Student: The target is the thyroglobulin type-1 domain of human insulin-like growth factor-binding protein 5: QGPCRRHMEASLQELKASPRMVPRAVYLPNCDRKGFYKRKQCKPSRGRKRGICWCVDKYGMKLPGMEYVDGDFQC

The starting binder is this nanobody: EVQLVESGGGLVQPGGSLRLSCAASGFTLSIDDHIGWVRRAPGKGEELVAYFLPGFGFTWYADSVKGRFTISADISKNTAYLQMNSLRVEDTAVYYCARGDFSVMSVDGFDYWGQGTLVTVSS

The two are predicted to dock like this:
């Protein structure tokens, strides 16, 4: 069971335990089919429609370089 | 190339049921997709009513529909569904199916949207 899947399951348990879940308030890691982190990770942007995205390795370690708000970029 | 097509909307009496379908084309629904149903009622903004992570068996429902709506998918048919029971007049809206490929549980996290299907709940 990969590290991203464990992270996602923990995040989902926090959502289930919350008496009032607000979708924009929760970051859920983006996992591949094997349970490792997908290279592009995004989280909600407070007060904005756009998200904030960054690049990681398969273990979720942030790679140096681009941090992006809204639009196309490649990891 | 990615397309989502909703169907199953229509006129129904309060207390009735409808099942909406969302057929995907140009891609295959997979366990790492994020699927949502969003509705827009007359004169109102968008409301995320249901959210599904097939790879985790995780569903979330807005309080306004919890206990009455059920989201699901049939991978073999490349189709997602919204079962709507005990419908109320306030459920009247255009319903959109939406898909995203990253972890943002909000309307802003979906990159592909269907054209919508109208559901009218009226006597």
């Amino acid at each position: 069971q990969g590290p991203c899947r464990r992270h996602m399951e923990a995040s989902l348990q926090e959502l289930k335990a919350s008496p009032r879940m607000v979708p924009r308030a929760v970051y859920l890691p983006n996992c591949d089919r094997k349970g490792f982190y997908k290279r592009k990770q995004c989280k909600p942007s407070r007060g904005r429609k756009r998200g904030i995205c960054w690049c990681v390795d398969k273990y979720g370690m942030k790679l140096p370089g681009m941090e992006y708000v809204d639009g196309d970029f490649q990891c | 190339e990615v397309q989502l097509v909703e169907s199953g909307g229509g006129l129904v009496q309060p207390g009735g049921s409808l099942r909406l379908s969302c057929a995907a084309s140009g891609f295959t629904l997979s366990i790492d997709d994020h699927i949502g149903w969003v509705r827009r009622a007359p004169g109102k903004g968008e409301e995320l009513v249901a959210y599904f992570l097939p790879g985790f068996g995780f569903t979330w429902y807005a309080d306004s529909v919890k206990g009455r709506f059920t989201i699901s998918a049939d991978i073999s048919k490349n189709t997602a569904y919204l079962q709507m029971n005990s419908l109320r007049v306030e459920d009247t809206a255009v319903y959109y199916c939406a898909r995203g490929d990253f972890s943002v549980m909000s309307v802003d996290g979906f990159d592909y949207w269907g054209q919508g299907t109208l559901v009218t709940v009226s006597s």

Where do they meet?

Tutor: Numbering runs sequentially along each chain, not by an antibody scheme. The binder's CDR2 loop covers the target helix bearing Arg5, Met8, Leu12 and Leu15. CDR3 lies across target Leu28, Asn30, Cys42 and Pro44, while CDR1 reaches target Arg33 and Lys38. All structures and binding effects here are computed, not measured.

Student: In which direction do F56R, F102Q and D108M push binding?

Tutor: Far downward, by prediction. Binder Phe56 originally rests on the helix, Phe102 on target Asn30 and Cys42, and Asp108 on target Lys49. This candidate cannot be placed reliably, so repulsion between its Arg56 and target Arg5 is only a guess. The start remains the parent sequence, the best so far, against which each candidate is judged.

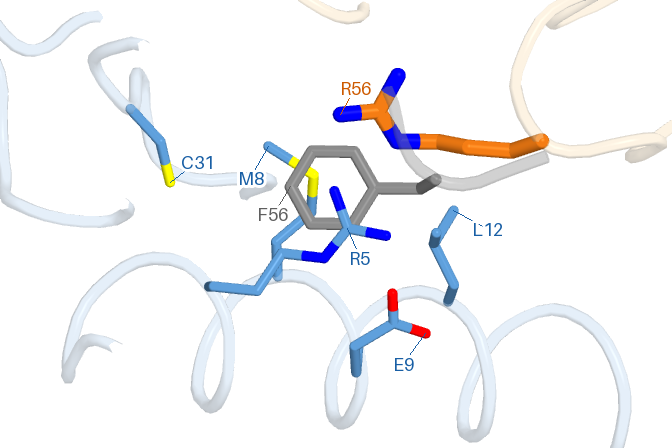
F56R near target Arg5, Met8 and Leu12, with the old side chain gray, the new one orange and target residues blue. The close-ups each come from a single predicted structure, whose polar contacts are dashed; a bond that most other predictions lack is treated as absent in the text.

Student: So if I introduce F56Y, S103V and S106I, does binding go down?

Tutor: No, it is predicted to rise, and this becomes the parent sequence. Binder Tyr56 stays on the helix. Val103 gives up serine's hydrogen bonds to the target backbone, but reaches target Met8 and bonds to Asn30 through its own backbone. Ile106 lies against target Arg24 and Pro44, where serine only grazed Arg24. Added nonpolar contact plausibly helps, though no change is isolated.

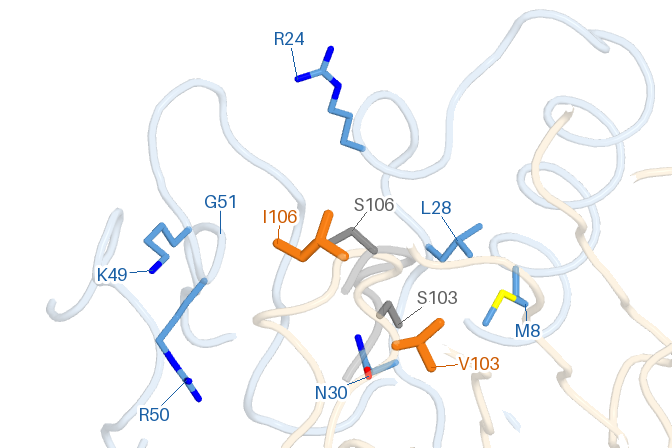
S103V and S106I with target Met8, Arg24, Leu28 and Asn30.

Student: Does the Y56W, V103Y, M105V candidate enhance binding?

Tutor: No, it reduces predicted binding. Binder Trp56 adds target Cys31, but Tyr103 leaves target Met8 and Leu28 for Lys38 and Lys40, and Val105 abandons target Pro23 and Leu28. The binder shifts, perhaps because tyrosine is too bulky at 103.

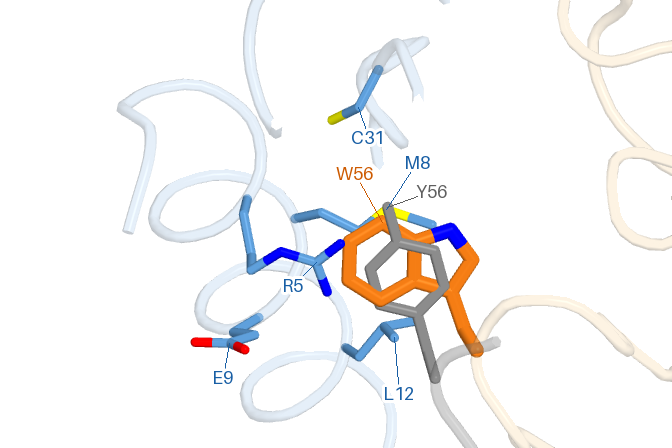
Y56W with target Arg5, Met8, Leu12 and Cys31.

Student: Which way do G55Y, Y56M and I106Q push binding?

Tutor: Sharply downward in the model. Binder Tyr55 replaces glycine's backbone hydrogen bond to target Arg5 with another, and Met56 still covers the helix. Gln106 trades packing against target Arg24 and Pro44 for a bond to the Arg48 backbone, and binder Asp32 loses its salt bridge to target Arg33. Those losses may outweigh the new bonds.

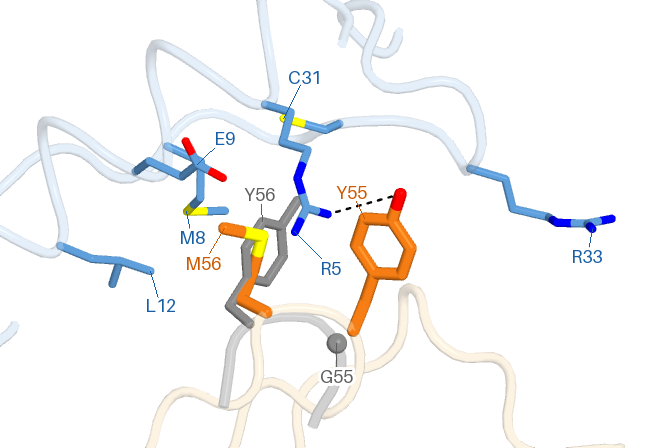
G55Y and Y56M with target Arg5, Met8 and Leu12.

Student: If I introduce V103A, V104I and M105G, does binding drop?

Tutor: No, predicted binding holds about steady, and the parent sequence stays. Binder Ala103 keeps only target Leu28, while Ile104 matches valine's contacts. Gly105 bonds backbone to backbone with target Arg24, and binder Tyr51 takes over methionine's partners, target Pro23 and Leu28, which may compensate.

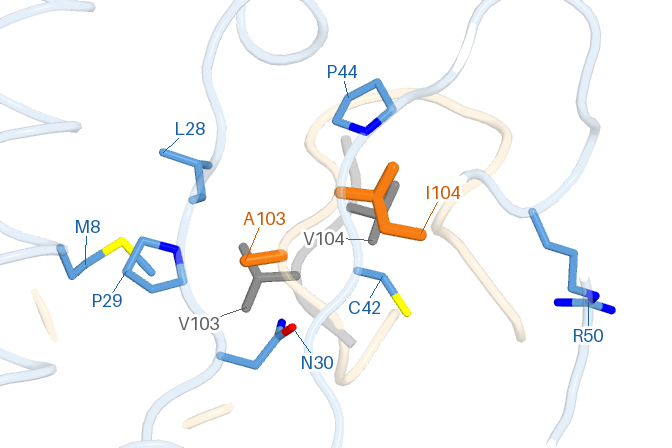
V103A and V104I with target Leu28, Cys42 and Pro44.

Student: Do F102Q, V104I and I106D enhance binding?

Tutor: Yes, slightly, in the prediction, and all are carried forward. Binder Gln102 touches target Lys40 and Cys42 as phenylalanine did, and Ile104 adds target Arg50. Asp106 loses target Pro44 but forms a salt bridge with Arg24, so an acid seems to suit this basic edge.

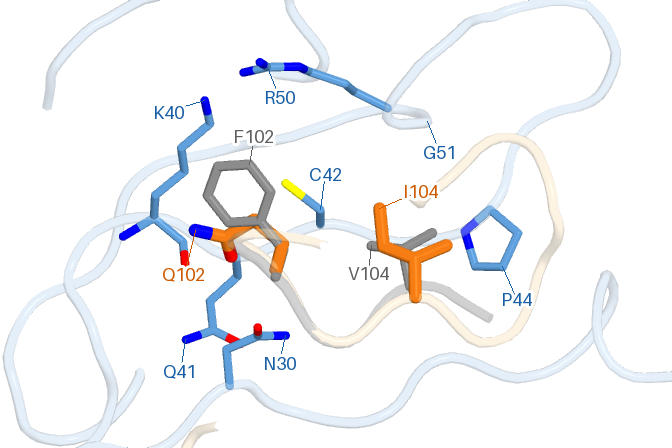
F102Q and V104I with target Lys40, Cys42, Pro44 and Arg50.

Student: In which direction do S30Q, Y56V and D106E push binding?

Tutor: Steeply downward, as computed. Binder Gln30 gains a hydrogen bond to target Arg33, and Glu106 keeps the salt bridge. But Val56 loses target Met8, and binder Leu53 and Gly55 release target Leu12 and Arg5. Valine may be too short to replace a ring against this helix.

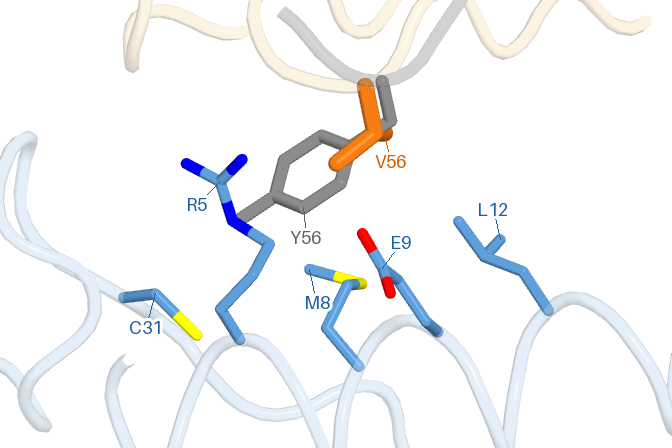
Y56V with target Arg5, Met8 and Leu12.

Student: So with V103P and M105G, does binding go down?

Tutor: No, modelled binding goes up, giving a new parent sequence. Binder Pro103 keeps valine's packing against target Met8, Leu28 and Asn30, without its backbone hydrogen bond. Gly105 gives up methionine's contacts with target Leu15, Pro23 and Leu28, while binder Tyr51 and Trp60 settle onto target Pro23 and Val22. Proline may stiffen the loop while glycine makes room for those rings.

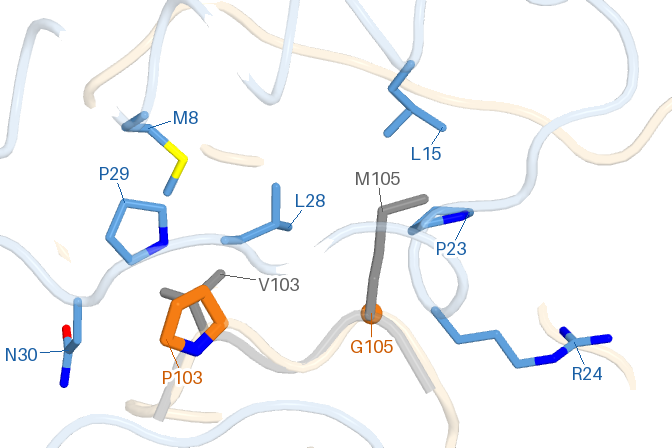
V103P and M105G with target Met8, Pro23, Leu28 and Asn30.

Student: Does the Y56W, Q102Y candidate enhance binding?

Tutor: No, expected binding is essentially unaltered, so neither is kept. Binder Trp56 adds target Cys31, and Tyr102 hydrogen-bonds to target Arg50 instead of Asn30. Contacts lost elsewhere, with target Arg33 and Leu12, may cancel the gains.

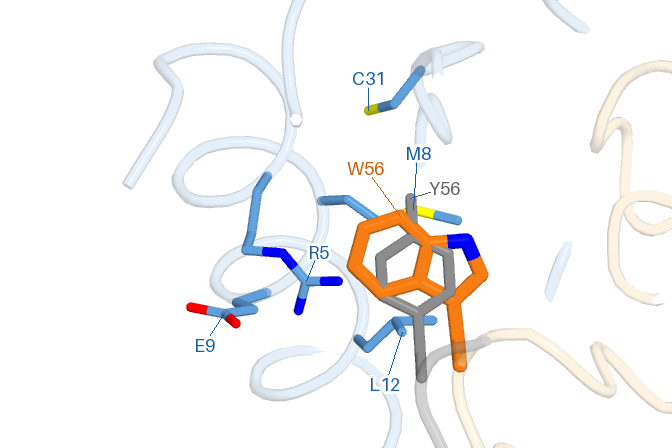
Y56W beside target Arg5, Leu12 and Cys31.

Student: Where do I31L, H34E and G57W push binding?

Tutor: Upward, by prediction, and they join the parent sequence. Binder residue 31 only brushes target Arg33, before and after, and 34 and 57 have no lasting target contact. Elsewhere, binder Asp32 gains a salt bridge to target Lys38 and Tyr51 reaches target Leu28, while other contacts lapse. Direct contacts don't explain this gain.

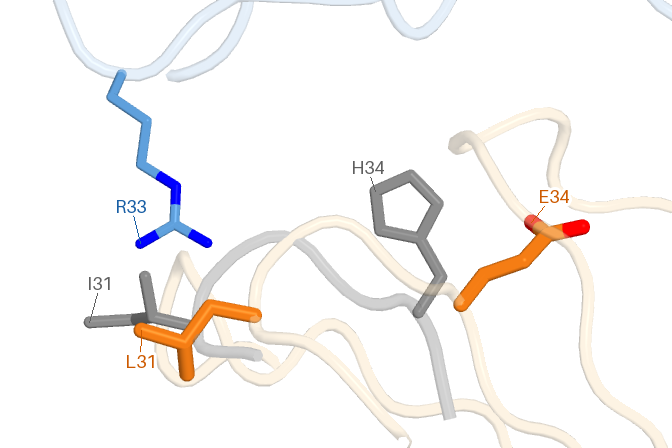
I31L and H34E with target Arg33.

Student: If I introduce Q102N and D106G, does binding fall?

Tutor: Yes, predicted binding drops heavily. The binder's shorter Asn102 still hydrogen-bonds to target Asn30 but no longer packs against it or Cys42. Gly106 loses aspartate's hold on target Arg24 and Pro44. Either loss could matter.

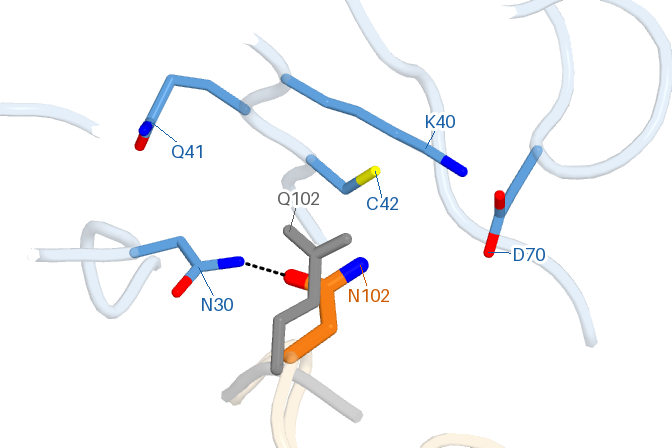
Q102N with target Asn30, Lys40 and Cys42.

Student: Do Y56V, I104W and D108Y enhance binding?

Tutor: No, they greatly reduce computed binding. In the parent sequence, Tyr56 covers the helix, Ile104 meets target Cys42 and Pro44, and Asp108 pairs backbones with target Arg50. No dependable arrangement emerges for the candidate, so contacts cannot assign blame.

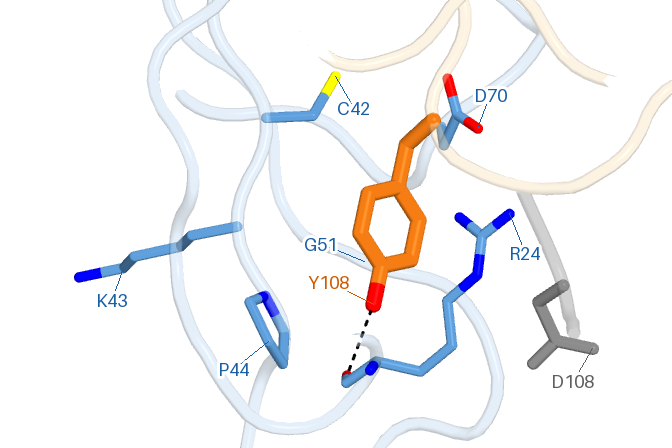
D108Y near target Arg24, Lys43 and Pro44, with the old binder laid onto the new pose.

Student: Which way do L31E, Q102H and I104V push binding?

Tutor: Downward in the model. Binder Glu31 has no stable partner, His102 hydrogen-bonds to target Arg50 instead of Asn30, and Val104 keeps target Pro44 but loses Cys42. Isoleucine's extra carbon may fill this spot better.

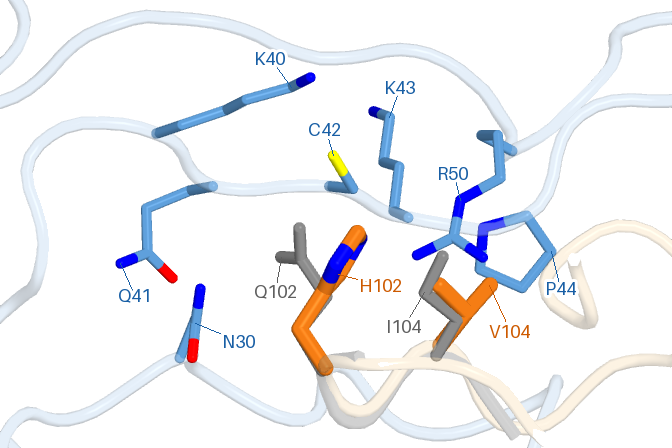
I104V and Q102H with target Asn30, Cys42, Pro44 and Arg50.

Student: So if I introduce L31I, G105L and D106G, does binding go down?

Tutor: Yes, a large drop is predicted. Binder residue 31 remains peripheral. Leu105 reaches target Leu15 and Pro23, but binder Tyr51 comes off target Pro23 and Leu28, suggesting competition for space. Gly106 again forfeits target Arg24 and Pro44.

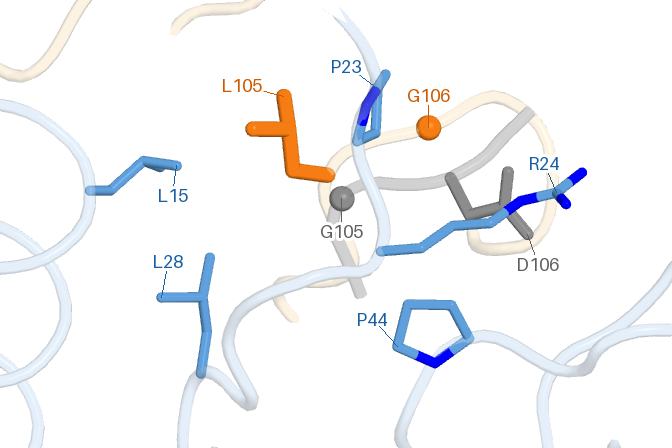
G105L and D106G with target Leu15, Pro23, Arg24 and Pro44.

Student: Does the Y56L, P103M, I104M candidate enhance binding?

Tutor: No, it reduces expected binding. Binder Leu56 keeps the helix contacts, Met103 adds target Asn30, and Met104 adds target Lys43 and Gly51. However, binder Gln102 loses its side-chain hold on target Asn30, and Asp32 its bridge to target Lys38. Flexible side chains may also cost more to immobilize.

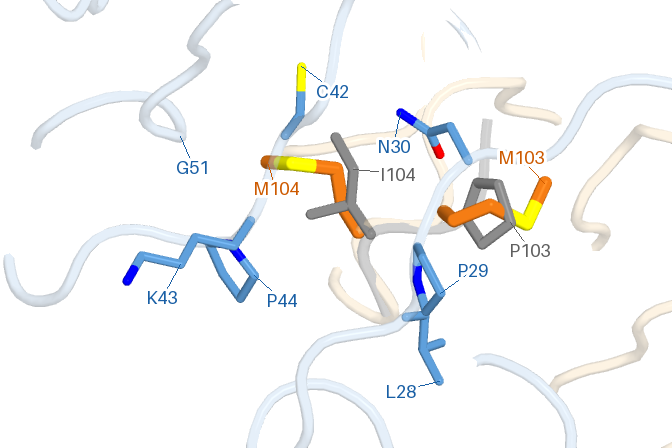
I104M and P103M with target Leu28, Asn30, Cys42 and Pro44.

Student: In which direction do P103G, G105L and D106G push binding?

Tutor: Far downward, as modelled. The binder shifts, and the new residues make backbone hydrogen bonds along the target from Pro23 to Leu28. These apparently cannot repay the packing lost from binder Pro103, Asp106 and Tyr51.

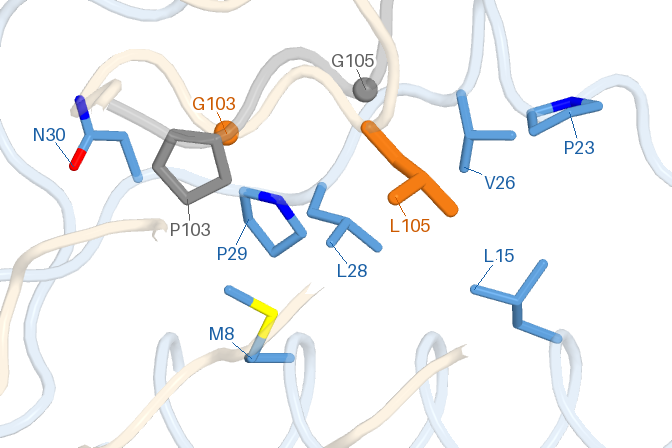
G105L and P103G with target Leu15, Pro23, Val26 and Leu28.

Student: With Q102Y and P103G, does binding drop?

Tutor: Yes, severely, in the prediction. Binder Tyr102 has just a backbone bond to target Asn30, losing Cys42, and Gly103 surrenders proline's packing against target Met8 and Leu28. Binder Asp32 also loses its salt bridges. Glycine here may leave the loop too loose and the nonpolar patch uncovered.

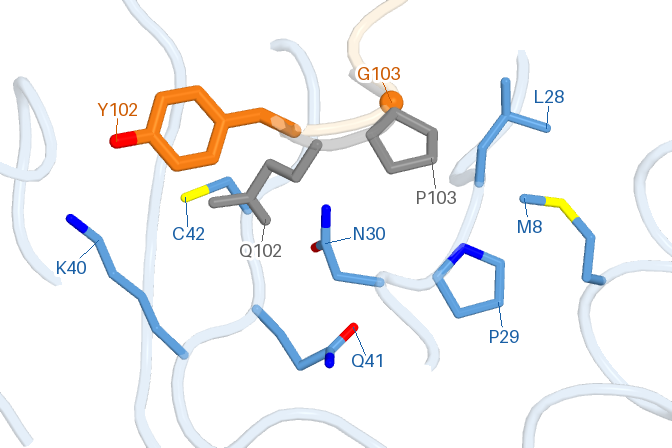
Q102Y and P103G with target Met8, Leu28, Asn30 and Cys42.

Student: Do L29F, L31S and Q102M enhance binding?

Tutor: No, predicted binding is about the same, and the parent sequence stands. Binder Phe29 and Ser31 make no consistent target contact. Met102 lacks glutamine's hydrogen bond but lies against target Asn30, Lys40 and Cys42, suggesting that packing can suffice here.

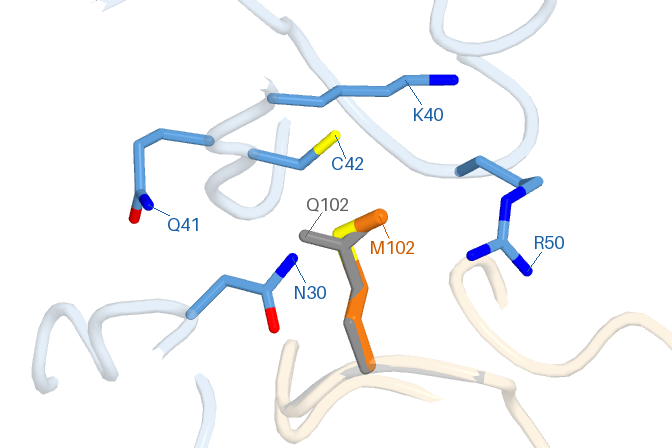
Q102M with target Asn30, Lys40 and Cys42.

Student: Where do Q102N, G105L and D106G push binding?

Tutor: Strongly downward, by prediction. Binder Asn102 retains the hydrogen bond to target Asn30 and touches Cys42, but Leu105 loses glycine's backbone bond to target Arg24, and Gly106 disengages. Binder Tyr51 also leaves target Pro23 and Leu28, so the trouble may lie mainly around 105 and 106.

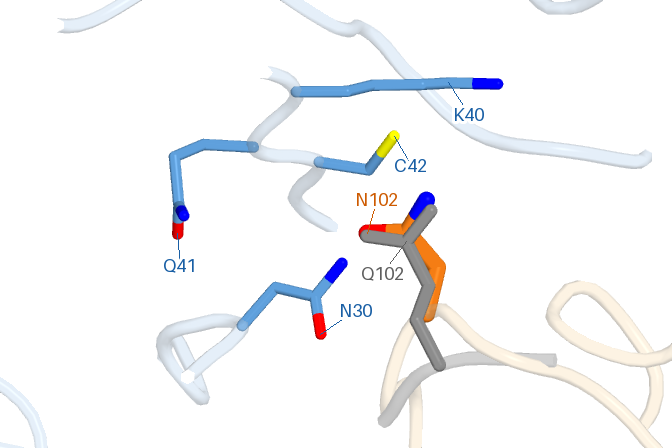
Q102N beside target Asn30, Gln41 and Cys42.

Student: Which design is best overall?

Tutor: The one carrying I31L, H34E, F56Y, G57W, F102Q, S103P, V104I, M105G and S106D. It is predicted to bind far better than the start, with a confidently modelled interface: EVQLVESGGGLVQPGGSLRLSCAASGFTLSLDDEIGWVRRAPGKGEELVAYFLPGYWFTWYADSVKGRFTISADISKNTAYLQMNSLRVEDTAVYYCARGDQPIGDVDGFDYWGQGTLVTVSS

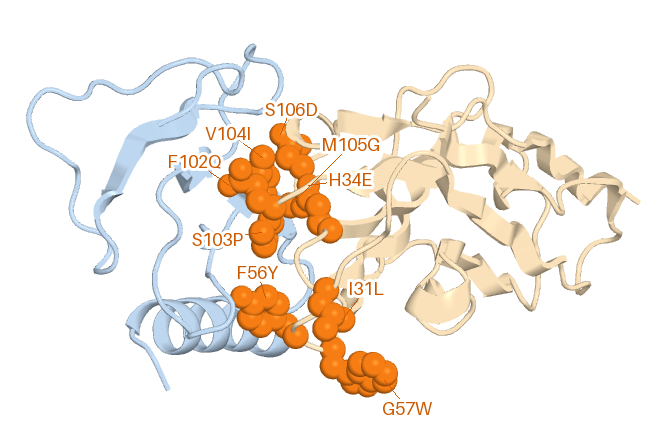
The final complex, with the target pale blue, the binder pale orange and side chains that differ from the start as orange spheres.

Student: So what does this target want from a binder?

Tutor: The predictions favor aromatic cover from CDR2: Tyr56 on target Arg5, Met8 and Leu12, Phe58 on target Leu12, Leu15 and Lys16, and Tyr51 and Trp60 around target Pro23.

In CDR3, they favor glutamine or methionine at 102 against target Asn30 and Cys42, compact proline at 103 on target Met8 and Leu28, and isoleucine at 104 on target Cys42 and Pro44. Glycine at 105 seems to leave room for binder Tyr51. Acids suit the basic rim, with binder Asp32 at target Arg33 and Lys38, Asp106 at target Arg24, and Asp101 and Asp111 at target Arg50.

Because changes come in groups, individual blame is uncertain, but the predictions argue against a nonaromatic residue at binder position 56, glycine or tyrosine at 103, leucine at 105 and glycine at 106.